Researcher: Which surface of the target does this nanobody cover? The target is a TfoX N-terminal domain-containing protein from Myxococcia.

Target sequence: MERPSPETVAYYESALPDDPRSKPGQMFGHPCAYVNGNMFFGTFAQTVVARVGTERADELAAQDLRVFVPMSGRVWKEYVQVDRDEVPVERLRVLALEALEHTASLPPKAKKKAATKKAATKKAATKKAATKR

Starting nanobody: DVQLVESGGGLVQPGGSLRLSCAASGDLSSVLGMGWYRQAPGKQRELVATIFSNGGTDYADSVKGRFTISRDNAKNTVYLQMNSLRPEDTAVYYCNANLDPESDLPNQYWGQGTLVTVSS

The predicted pose of the binder on its target:
Amino acid sequence: MERPSPETVAYYESALPDDPRSKPGQMFGHPCAYVNGNMFFGTFAQTVVARVGTERADELAAQDLRVFVPMSGRVWKEYVQVDRDEVPVERLRVLALEALEHTASLPPKAKKKAATKKAATKKAATKKAATKR
Amino acid sequence: DVQLVESGGGLVQPGGSLRLSCAASGDLSSVLGMGWYRQAPGKQRELVATIFSNGGTDYADSVKGRFTISRDNAKNTVYLQMNSLRPEDTAVYYCNANLDPESDLPNQYWGQGTLVTVSS
């Protein structure tokens, strides 16, 4: 999978919602955005993907976008894939807002980030409390 | 659920080699790819290498030509062969798995990390 070009990243970033629910992240080291732990908008190679739900993704794919098929060969039924050269940034902004609202309605997912900090903190705390227990 | 267990870290002299292993277990049906990140003290965690379910790979520029990621599908194990090690490679190395965002499982899983120290 190729890395997104600077142009693709700029296109993606220009459409990111200015909304406190939108959290930056990455998938395979490539920029994407999460709401409540669910990815709603991201980069994939030289394209942008948006999670709009299965029914809406089918509607858009029947018109002028395409359902997202990642490298694993699985169809991500709720996602559409957007080509930078085919979709103006204003339309991408509308799509990103739609994706944010759809994905915000989904059940939250847990994150697994704290283990590294807890392990390091626990090790330091144990060292500082060497007279304990 | 998915579990990732790293091994193979240690102390090595500059120019030396190490091989890291990450054994994956649990429900792997939703895994799209696995990779290695590293975090040096006081630095942000950075991507080192990725191997995708289709066999494709990607590397950070800083390790290209020195590190090789590979996978043994029968053992569900991903390896990072690290050659020509430099002091700047000193870090805790974390195995990572990225899952299908439409599954019921978390988007990513992380191992506990294995320390690599490159020093005289």

Modeller: It covers a hydrophobic patch formed by the target's Met27, Phe28, Met71, Trp76 and Tyr79, and reaches its positively charged Arg3, Arg74 and Lys109. The structures and binding effects discussed here are all computed rather than measured. Numbering runs sequentially along each chain and follows no antibody scheme.

Researcher: The first round puts asparagine in place of Ser103 in the binder's CDR3. The serine's backbone hydrogen-bonds to target Lys109. What happens?

Modeller: The substitution is predicted to be strongly deleterious. No reliable bound arrangement emerges, so the starting design remains the current lead. The loop may need a small residue here to present its backbone to the lysine.

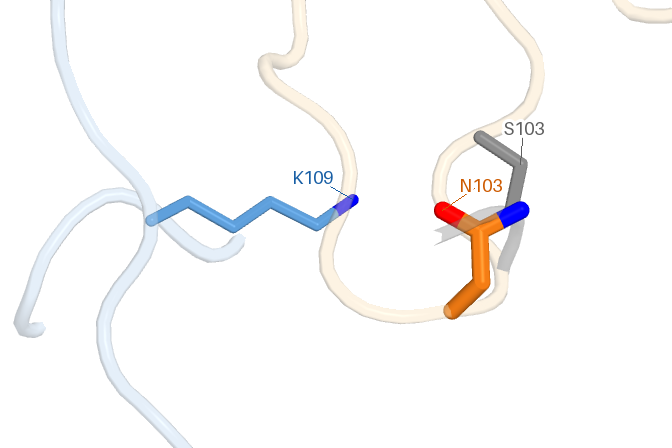
Asparagine (orange) in place of binder Ser103 (gray), laid onto the earlier pose, with target Lys109 in blue. In every panel, a dashed line is a polar contact in that particular model; the text goes by what most predictions agree on, which may be fewer bonds.

Researcher: What about aspartate in place of Thr50, a CDR2 residue that rests against target Phe28?

Modeller: That is predicted to be deleterious, and threonine stays. The aspartate hardly reaches Phe28, so it probably gives up useful packing while bringing a charge beside a nonpolar ring.

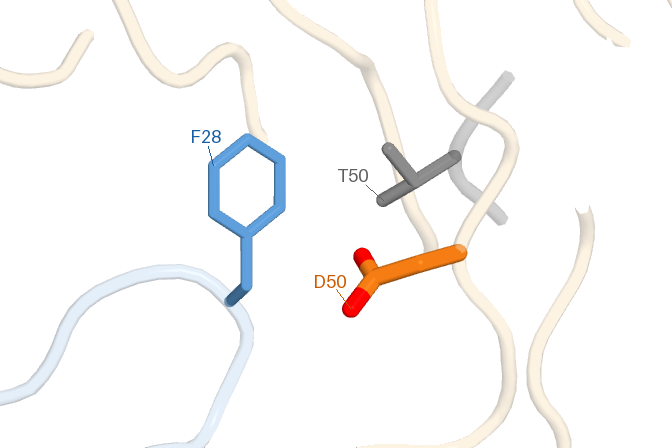
Aspartate in place of binder Thr50, with target Phe28.

Researcher: Back to the backbone bond with target Lys109: how does isoleucine in place of Ser103 fare?

Modeller: It is predicted to be strongly deleterious, leaving the binder's placement uncertain. Polar asparagine and nonpolar isoleucine fare alike, which suggests that serine's size or backbone preferences matter more than polarity.

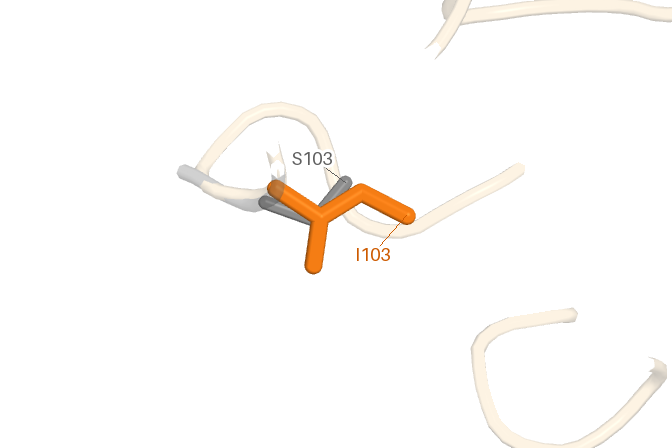
Isoleucine in place of binder Ser103.

Researcher: Gly33 in CDR1 only grazes target Phe28. What does phenylalanine in its place do?

Modeller: The predicted effect is strongly deleterious, with no dependable complex to inspect. Glycine's lack of a side chain may leave room for the target's ring, room that another ring would compete for.

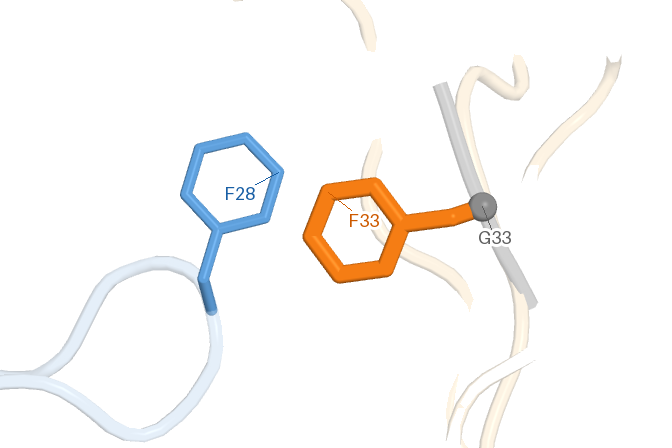
Phenylalanine in place of binder Gly33, with target Phe28.

Researcher: Its neighbour Leu32 lies against target Phe28 and Trp76. And with lysine in place of Leu32?

Modeller: Lysine is predicted to be strongly deleterious, so the starting design still leads. The binding mode becomes unclear. A likely cost is taking a charged amine out of water to sit between aromatic side chains.

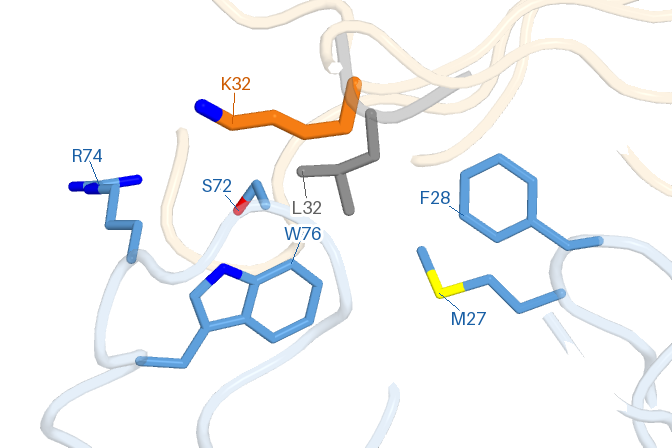
Lysine in place of binder Leu32, with target Met27, Phe28, Arg74 and Trp76.

Researcher: Next is glutamate in place of Asn98, a CDR3 residue in contact with target Met27 and Phe28.

Modeller: This is predicted to be beneficial, and the variant becomes the current lead. Glu98 keeps that packing and hydrogen-bonds to the backbone of Phe28, although binder Asn107 loses its packing against target Tyr34. A carboxylate may suit this stretch of backbone better than a neutral amide does.

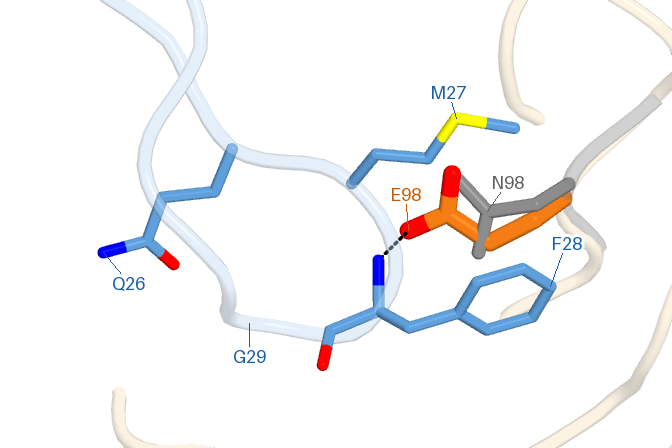
Glutamate in place of binder Asn98, with target Gln26, Met27, Phe28 and Gly29.

Researcher: In that design, CDR2's Phe52 touches target Met1, Phe28 and Met71. What comes of aspartate in place of Phe52?

Modeller: It is predicted to be beneficial and joins Glu98 in the current lead. Asp52 still meets Phe28 and hydrogen-bonds to the backbone of Met1. Elsewhere, binder Asn54 gains a hydrogen bond to the backbone of target Ser72, binder Asp58 gains one to target His30, and binder Pro101 settles against target Met39. The smaller side chain may let CDR2 sit where its polar groups find partners.

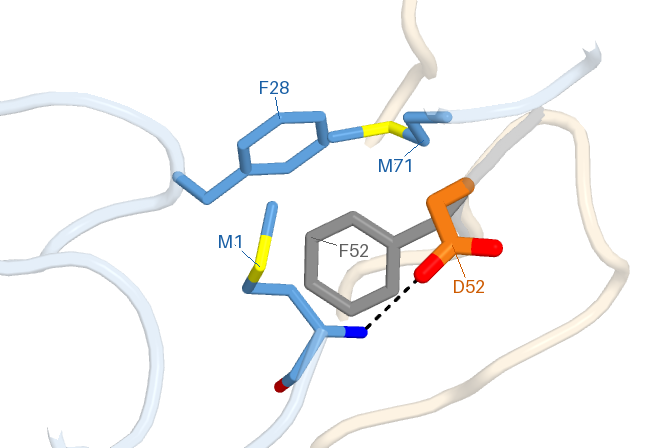
Aspartate in place of binder Phe52, with the old binder laid onto the new pose beside target Met1, Phe28 and Met71.

Researcher: Glu102 in CDR3 lies against target Trp76, Glu78 and Tyr79. It hydrogen-bonds to the backbone of Lys77 and Glu78, close to Glu78's like charge. How about tryptophan in place of Glu102?

Modeller: The prediction is strongly deleterious, and no trustworthy arrangement remains. The backbone bonds probably outweigh any charge repulsion, or the bulky indole may simply not fit.

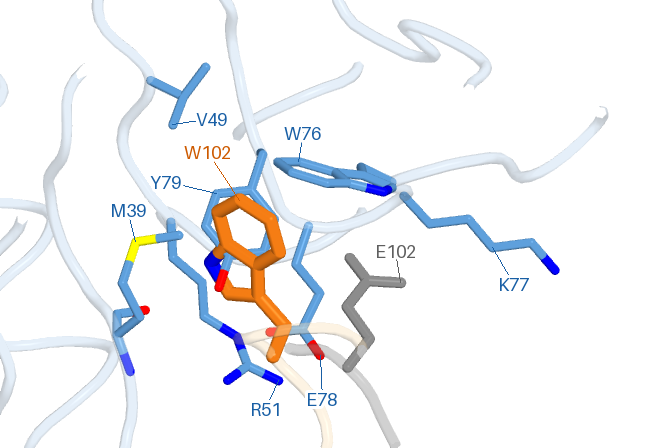
Tryptophan in place of binder Glu102, laid onto the earlier pose, with target residues including Trp76, Lys77, Glu78 and Tyr79.

Researcher: This round combines glycine in place of Ser53, tyrosine in place of Thr57 and arginine in place of Leu105. In CDR2, Ser53 skims target Met71 and Thr57 skims Met1. In CDR3, Leu105's backbone bonds to target Lys109.

Modeller: Together they are predicted to be neutral, and the current lead is unchanged. Gly53 still skims Met71, Tyr57 brushes target Met1 and Glu2, and Arg105 keeps the backbone bond. Binder Asn54 loses its bond to Ser72, and binder Pro101 its contact with Met39. These side chains may matter little, though opposing effects could cancel.

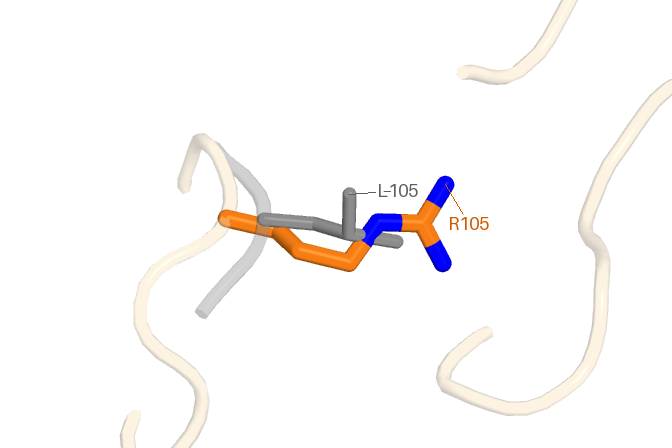
Arginine in place of binder Leu105, with the old binder laid onto the new pose.

Researcher: And valine in place of Tyr59, whose backbone in CDR2 hydrogen-bonds to target Arg3?

Modeller: Valine is predicted to be neutral and is not carried forward. The bond persists, presumably because it does not need the tyrosine ring.

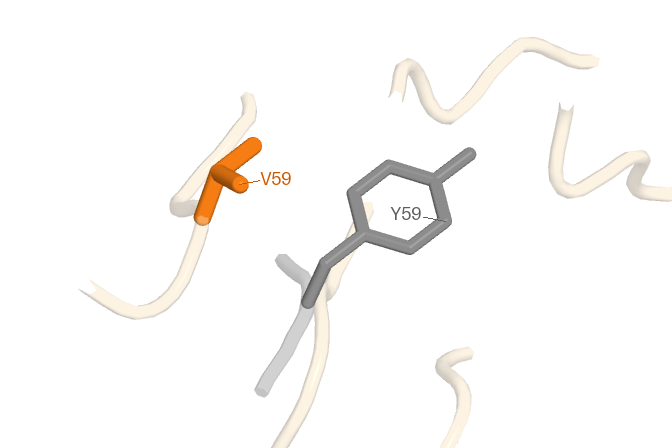
Valine in place of binder Tyr59.

Researcher: Val31 in CDR1 also bonds through its backbone, to target Arg74. What does glutamate in place of Val31 give?

Modeller: A strongly deleterious prediction, without a well-defined complex. A nearby arginine does not guarantee a salt bridge, and valine may help hold CDR1 in shape.

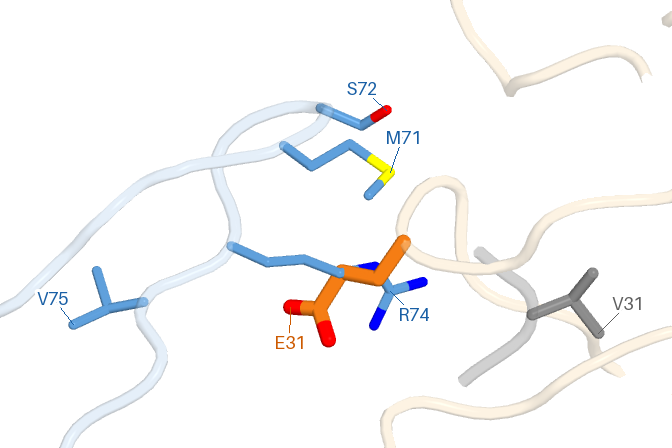
Glutamate in place of binder Val31, laid onto the earlier pose, with target Met71, Ser72, Arg74 and Val75.

Researcher: Pro101 in CDR3 nestles against target Met39, Trp76 and Tyr79, with its backbone bonded to Arg51 and Lys109. What about leucine in its place?

Modeller: Leucine is predicted to be strongly deleterious. It touches target Met27, Met39 and Trp76 but loses Tyr79 and the backbone bonds. Binder Val31 also loses its bond to Arg74, and binder Thr50 and Asp52 lose their packing against Phe28. Proline's rigid ring probably sets a loop shape on which the wider interface depends.

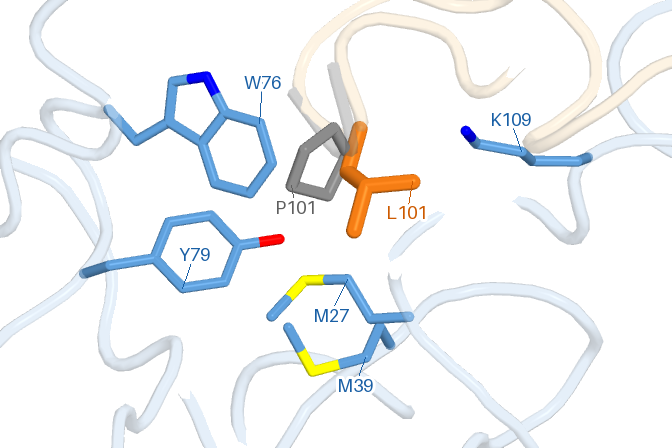
Leucine in place of binder Pro101, with target Met27, Met39, Trp76, Tyr79 and Lys109.

Researcher: Now take isoleucine in place of Asp58, methionine in place of Glu98 and methionine in place of Asn107. Asp58 forms a salt bridge with target Arg3 and bonds to His30. Glu98 touches target Met27 and Phe28, bonding to the latter's backbone. Asn107, in CDR3, here contacts target Tyr34 and bonds to Lys109 and the backbone of Gly37.

Modeller: The combination is predicted to be strongly deleterious and yields no credible placement. Nonpolar side chains probably cannot replace those polar links, but no single substitution can be blamed.

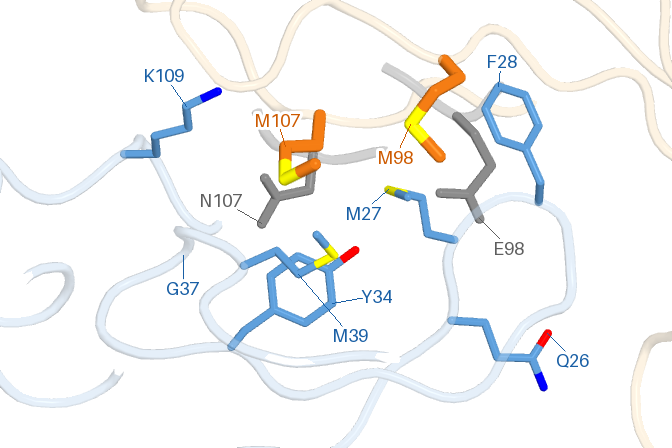
Methionines in place of binder Asn107 and Glu98, with target residues including Met27, Phe28, Tyr34, Gly37 and Lys109.

Researcher: In the current lead, Leu32 contacts target Phe28, Met71, Arg74 and Trp76. How does tyrosine in place of Leu32 compare?

Modeller: It is predicted to be neutral, so leucine stays. The binder shifts, and Tyr32 exchanges Phe28 for target Met27. Binder Asp100 gains contact with Arg74, while binder Ser29 loses its bond to that arginine and binder Asp52 loses its Met1 bond and Phe28 packing. Given the lysine result, the site seems to accept a large uncharged side chain more readily than a positive one.

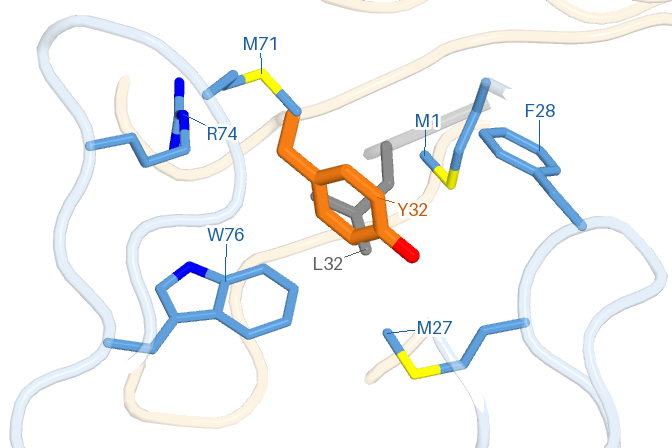
Tyrosine in place of binder Leu32, with target Met27, Phe28, Met71, Arg74 and Trp76.

Researcher: Glycine in place of Ser53 and tyrosine in place of Thr57 return, now with aspartate in place of Asn54. Ser53 and Thr57 lightly touch target Met71 and Met1, respectively. Asn54 leans on Met71 and bonds to the backbone of target Ser72.

Modeller: This set is predicted to be beneficial, and all three enter the current lead. Asp54 keeps the asparagine's contacts and adds a hydrogen bond to the Ser72 side chain. Gly53 and Tyr57 make only glancing contact, and binder Asp58 now packs against target His30. The earlier neutral combination points toward Asp54 as the cause, but no variant isolates it.

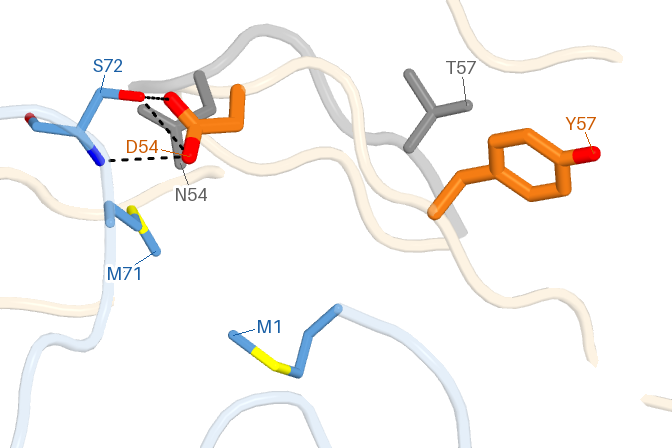
Aspartate in place of binder Asn54 and tyrosine in place of Thr57, with target Met1, Met71 and Ser72.

Researcher: What does asparagine in place of Glu98 do in this setting? The glutamate still touches target Met27 and Phe28 and bonds to the Phe28 backbone.

Modeller: The reversal is predicted to be deleterious, so glutamate stays. Asn98 makes the same contacts, hydrogen bond included, while binder Asp58 loses its packing against His30. That hydrogen bond alone therefore does not explain glutamate's advantage, which may lie in charge or reach.

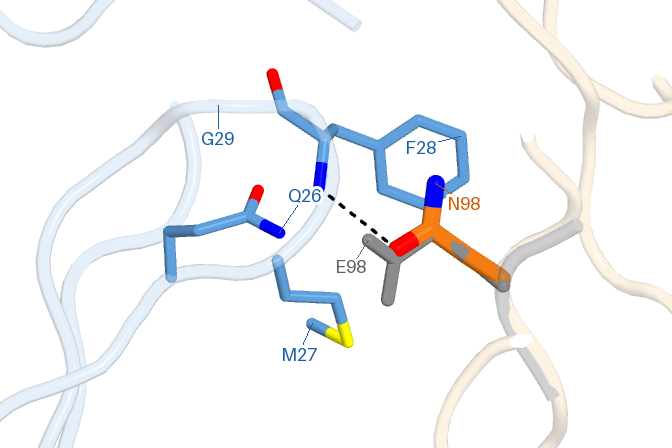
Asparagine in place of binder Glu98, with target Gln26, Met27, Phe28 and Gly29.

Researcher: Which design is best overall?

Modeller: The one carrying Asp52, Gly53, Asp54, Tyr57 and Glu98. Together these are predicted to be strongly beneficial relative to the start, and the interface is modelled with confidence.

Final sequence: DVQLVESGGGLVQPGGSLRLSCAASGDLSSVLGMGWYRQAPGKQRELVATIDGDGGYDYADSVKGRFTISRDNAKNTVYLQMNSLRPEDTAVYYCNAELDPESDLPNQYWGQGTLVTVSS

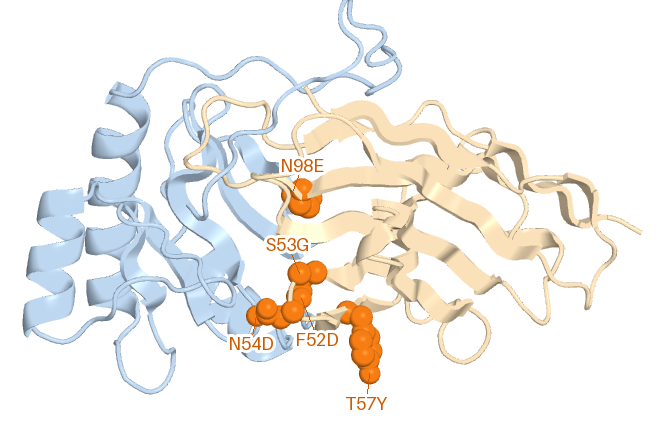
The whole final complex, with the target pale blue, the binder pale orange and side chains that differ from the start as orange spheres.

Researcher: So what does this target want from a binder?

Modeller: Around the target's Phe28 and Trp76, the predictions favor uncharged binder residues: leucine or tyrosine at 32, glycine at 33, threonine at 50 and proline at 101. Alongside these, they favor acidic side chains with hydrogen-bond partners. Binder Asp52, Glu98, Glu102 and, less certainly, Asp54 engage the target's backbone, while Asp58 pairs with target Arg3 and Asn107 with target Gly37 and Lys109.

Binder positions 53, 57, 59 and 105 appear more tolerant. The predictions argue against extra bulk at 33, 102 or 103, an acid at 31 or 50, lysine at 32, leucine at 101, and making 58, 98 and 107 nonpolar together.